Designing a minibinder against a pentapeptide repeat protein

The target is a bacterial pentapeptide repeat-containing protein, or possibly one domain of it. Its binding site consists mostly of loop residues, mixing aromatic rings and glycines with polar and charged side chains.

Target sequence: MKNFLLFFFLSMTIASSANADGADDWQDVGFNTDILNQLNQCKGCDLRATNFIRANLSGANLSGANFIEAKLSGANLSGANFEGSSLFGANFEGANLENTSFFAANLFGVTLKEAWLIGADLRQADLSKADLTLANLTGANLTNANLRGAILNGTIFCNTKTPWGLDNSSCE

Starting binder, 83 residues: MLDELLKLSKEELKFYIYDEAWDVFKEFIEAYDEMDDEGEKLKYQSSDKIFEIDQLYYDGASKKEIIEVFKEILEVQEKFRSQ

At the start, the binder's second helix lies against target F88 and F108, while its third runs past target R48, I68, S86 and N106. Each trial edits the baseline, meaning the best design so far. All structures and outcomes here come from prediction, and none is measured in an assay.

Trial 1 changes S to H at position 47, in the third helix, and is predicted to strengthen binding. Serine hydrogen bonds to target R48 and touches I68. Histidine rests against R48, I68 and E69 and hydrogen bonds to E69, so a larger polar side chain seems to fill this spot better. Binder A21 and F25 also gain contacts. The edit enters the baseline.

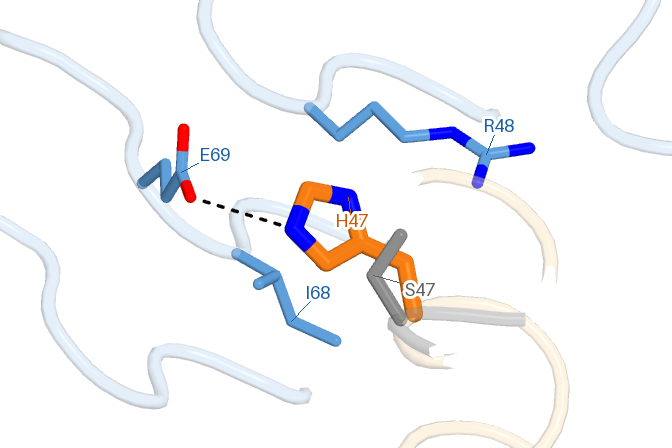
S to H at position 47 beside target R48, I68 and E69, with the old side chain gray, the new one orange and target residues blue. The close-ups each come from a single predicted structure, whose polar contacts are dashed; the description keeps to bonds found in a majority of the models.

Trial 2 edits the second helix, with K to Q at position 14, F to Y at 15 and E to S at 34. The set is predicted to be harmless, with no clear gain. Glutamine hydrogen bonds to target D126, which lysine only leans on, and tyrosine keeps phenylalanine's contacts with target F108, S128 and R148. Position 34 stays off the interface, and binder H47 loses its hydrogen bond. The baseline stands.

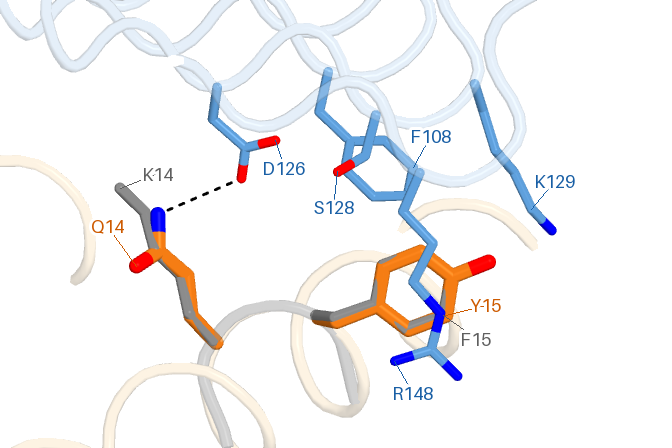
K to Q at position 14 and F to Y at 15, near target F108, D126, S128, K129 and R148.

Trial 3, I to S at position 50 with Q to R at 55, is predicted to weaken binding. Isoleucine sits against target I68 and F88, whereas serine merely grazes I68. Arginine adds a hydrogen bond to the backbone of target G84. The lost hydrophobic packing is the likelier cause, though the edits are not separated. Both are dropped.

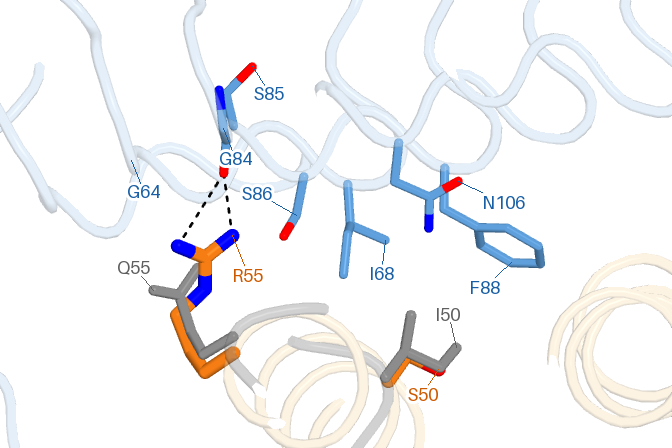
I to S at position 50 and Q to R at 55, with target I68, G84 and F88 among the neighbors.

In trial 4, A to F at position 21 is predicted to be harmful. Both side chains touch target F88, so the ring finds no new partner, and binder F25 loses contact with target G89. The extra bulk may crowd the second helix. Alanine stays.

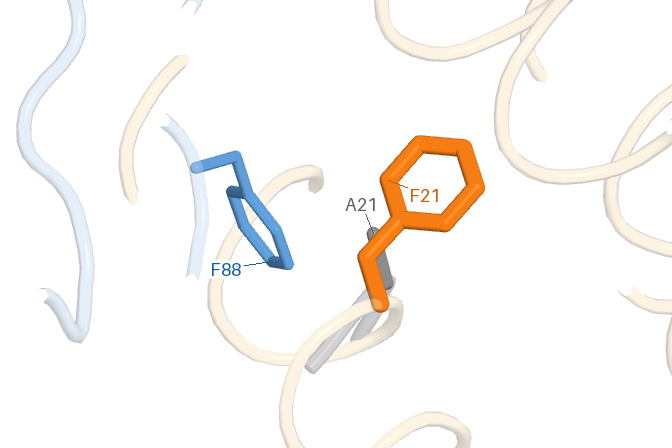
A to F at position 21, next to target F88.

Trial 5 changes E to K at position 20, and this design is predicted to bind more tightly. The edit reverses a charge on the second helix, but neither residue touches the target steadily, so the contacts leave the gain unexplained. Lysine joins the baseline.

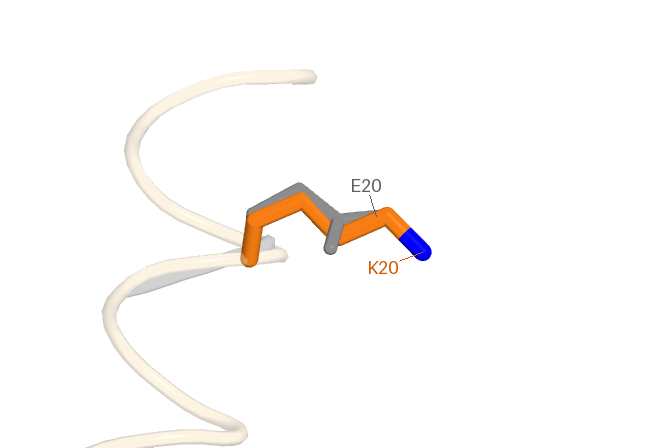
E to K at position 20, with no target residue close enough to draw.

Trial 6 pairs K to H at position 14 with W to Y at 22, and the pair is predicted to weaken binding. Histidine hydrogen bonds to target D126. Tryptophan covers target F88, G89, F108 and G109, while tyrosine gives up G89 and bonds to the G109 backbone. Binder Y18 also leaves target N106. Glycines leave room for a broad ring, which tyrosine may fill less well. Neither edit is kept.

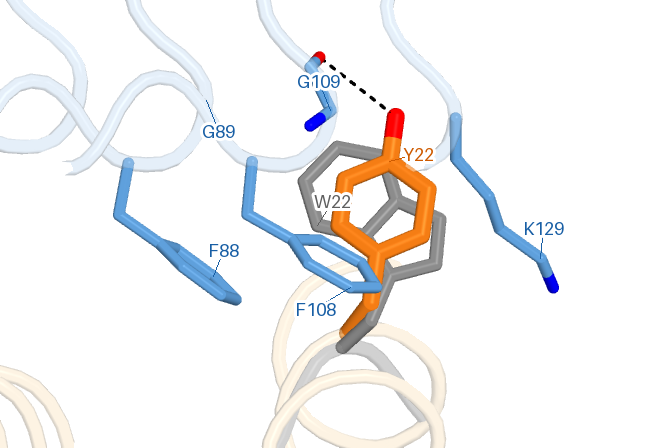
W to Y at position 22, over target F88, G89, F108 and G109.

Trial 7 changes Y to F at position 44 and D to F at 48, and is predicted to be very harmful. Position 44 keeps its packing on target W26 and R48 and its backbone hydrogen bond to R48. At binder position 48, a salt bridge with that same arginine gives way to a contact with target G22. This points to the lost charge pair as the probable cause, and the baseline is unchanged.

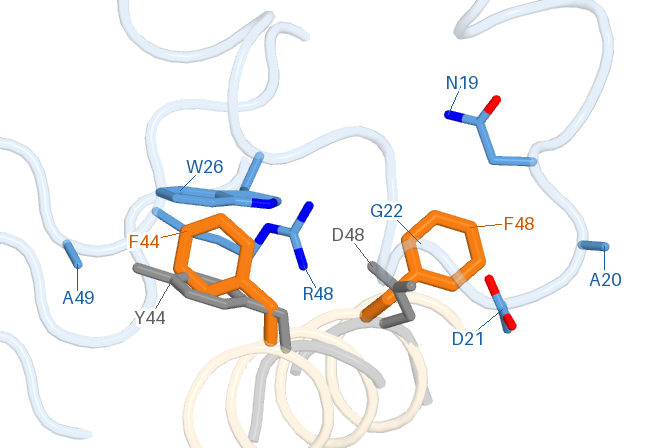
Y to F at position 44 and D to F at 48, near target G22, W26 and R48.

Trial 8 combines E to Q at position 12, W to H at 22 and H to Q at 47. The variant is predicted to bind far more weakly. Position 12 has no steady contact either way. Histidine at 22 reaches target F88 and F108 but neither glycine, glutamine at 47 loses target E69, and binder K43 loses its salt bridge to E69. Any of these losses could contribute, and all three edits are discarded.

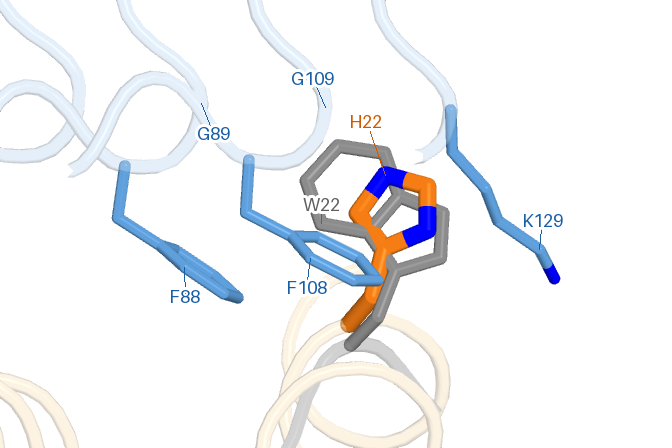
W to H at position 22, with target F88, G89, F108, G109 and K129.

In trial 9, K to F at position 43 is predicted to weaken binding sharply. Lysine forms a salt bridge with target E69, while phenylalanine finds no steady partner, and binder H47 slips off E69 too. This end of the third helix appears to depend on the charge pair, so lysine remains.

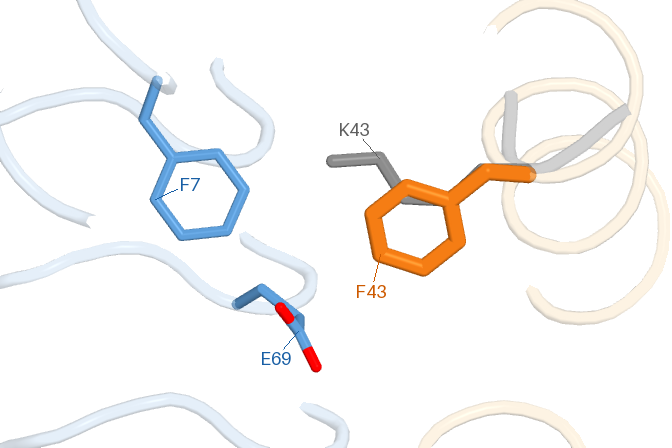
K to F at position 43 near target F7 and E69, with the old binder laid onto the new pose.

Trial 10, K to Q at position 26 with E to R at 40, is predicted to be helpful. These positions, on the second and third helices, make no steady target contact before or after, so the interface offers no explanation. Both edits are carried forward.

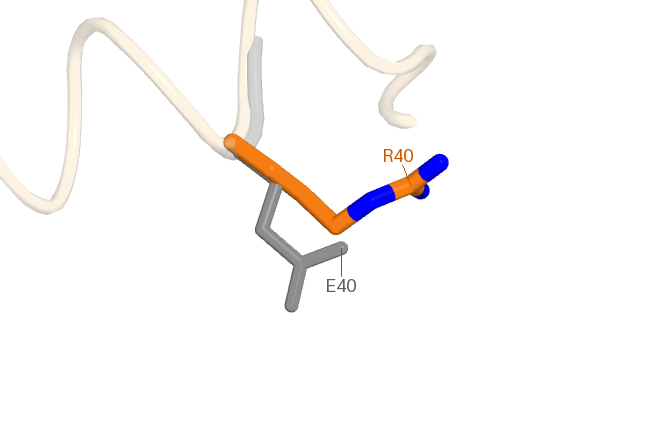
E to R at position 40, with no target residue within drawing range.

Trial 11 changes Y to V at position 18, A to M at 21 and F to L at 51, and is predicted to be severely harmful. In the baseline, Y18 lies on target F88, N106 and F108, A21 on F88, and F51 on N66 and S86. The variant cannot be placed reliably, so its contacts are unknown. Removing two rings while enlarging position 21 plausibly spoils the fit. The baseline holds.

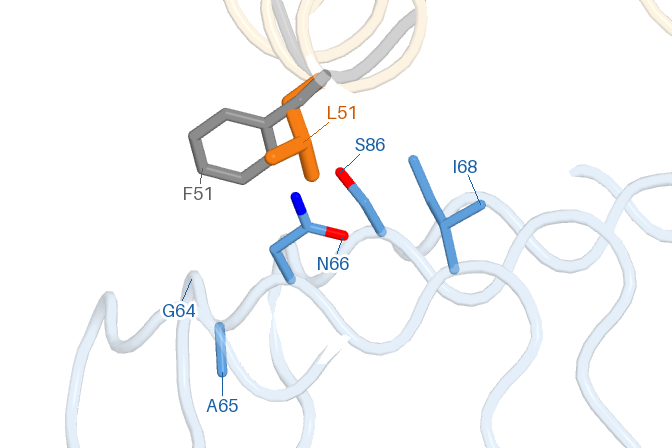
F to L at position 51 near target N66 and S86, with the variant laid onto the earlier design's pose.

Trial 12 changes D to E at position 54, and the design is predicted to bind much more weakly. Both acids hydrogen bond to target S86 and N106, but glutamate stops packing against S86. Across the interface, binder K14, A21 and W22 lose contacts while F15 and F25 gain others. One extra methylene seems enough to shift the whole binder, and aspartate is retained.

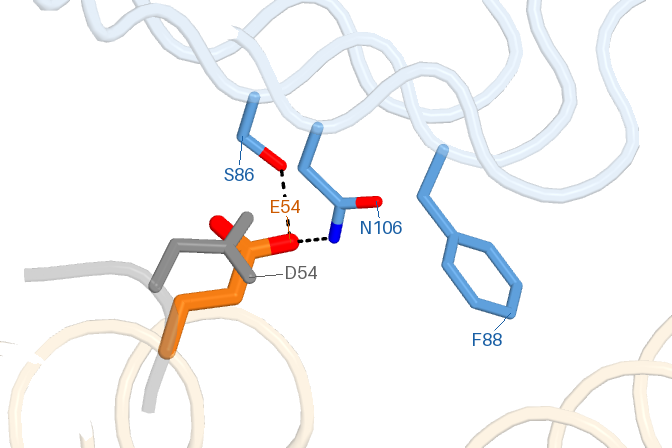
D to E at position 54, beside target S86, F88 and N106.

In trial 13, F to L at position 15 is predicted to weaken binding. Phenylalanine spans target F108, S128 and R148, but leucine reaches only R148, and binder Y18 loses target F88. Since tyrosine keeps all three contacts in trial 2, a flat ring seems to be what matters. Leucine is not adopted.

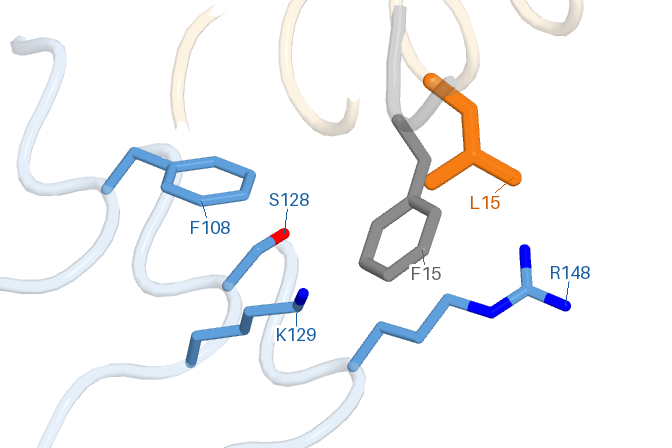
F to L at position 15, with target F108, S128, K129 and R148.

Trial 14 brings together L to D at position 2, F to Y at 51 and D to N at 59, and is predicted to strengthen binding. Positions 2 and 59 stay clear of the target. Tyrosine keeps the ring against target N66 and S86 and adds a hydrogen bond to the G64 backbone. That bond is a plausible source of the gain, though it is not tested alone. All three edits enter the baseline.

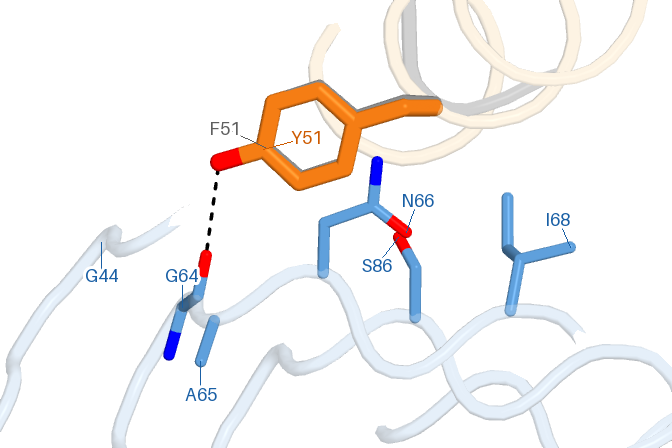
F to Y at position 51, near target G64, N66 and S86.

Trial 15 changes E to A at position 12 and Q to T at 55, which together are predicted to be harmful. In this baseline E12 forms a salt bridge with target R148, which alanine cannot make. Threonine loses glutamine's glancing contacts with target G64, G84 and S86. The salt bridge is probably the greater loss, and neither edit is kept.

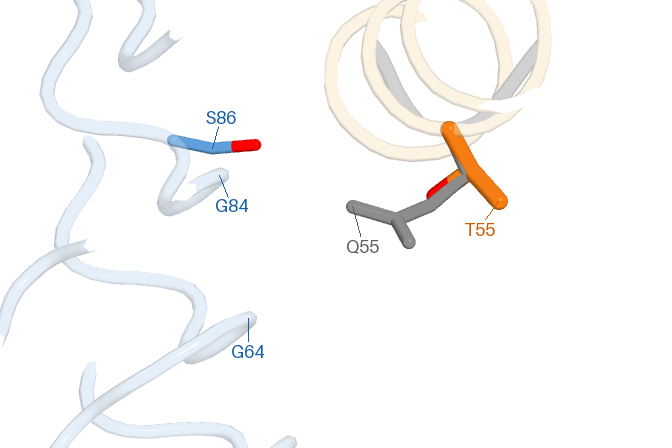
Q to T at position 55, near target G64, G84 and S86.

The best design is the one from trial 14, which also carries the edits of trials 1, 5 and 10. It has a confidently modelled interface and is predicted to bind far more tightly than the start.

Final sequence: MDDELLKLSKEELKFYIYDKAWDVFQEFIEAYDEMDDEGRKLKYQSHDKIYEIDQLYYNGASKKEIIEVFKEILEVQEKFRSQ

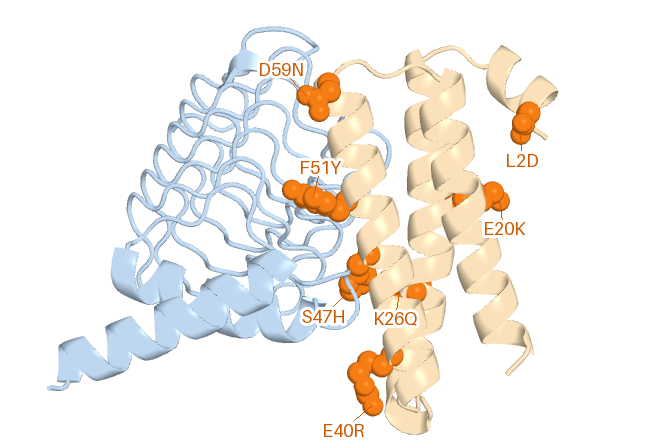
The final complex, with the target pale blue, the binder pale orange and side chains that differ from the start as orange spheres.

Against this target, the predictions favor aromatic rings around target F88 and F108: phenylalanine or tyrosine at binder position 15, tyrosine at 18 and tryptophan at 22, with a small alanine at 21 and hydrophobic isoleucine at 50. The polar surface alongside suits histidine at 47, tyrosine at 51 and a short aspartate at 54. Binder K43 and D48 supply opposite charges to target E69 and R48, and binder E12 and D19 pair with target R148 and K129.

The predictions disfavor shrinking the interface rings, adding bulk at 21, lengthening the acid at 54 and trading salt bridges for hydrophobic side chains. Support is firmest at positions 15, 21, 43, 47 and 54, where single edits isolate the effect.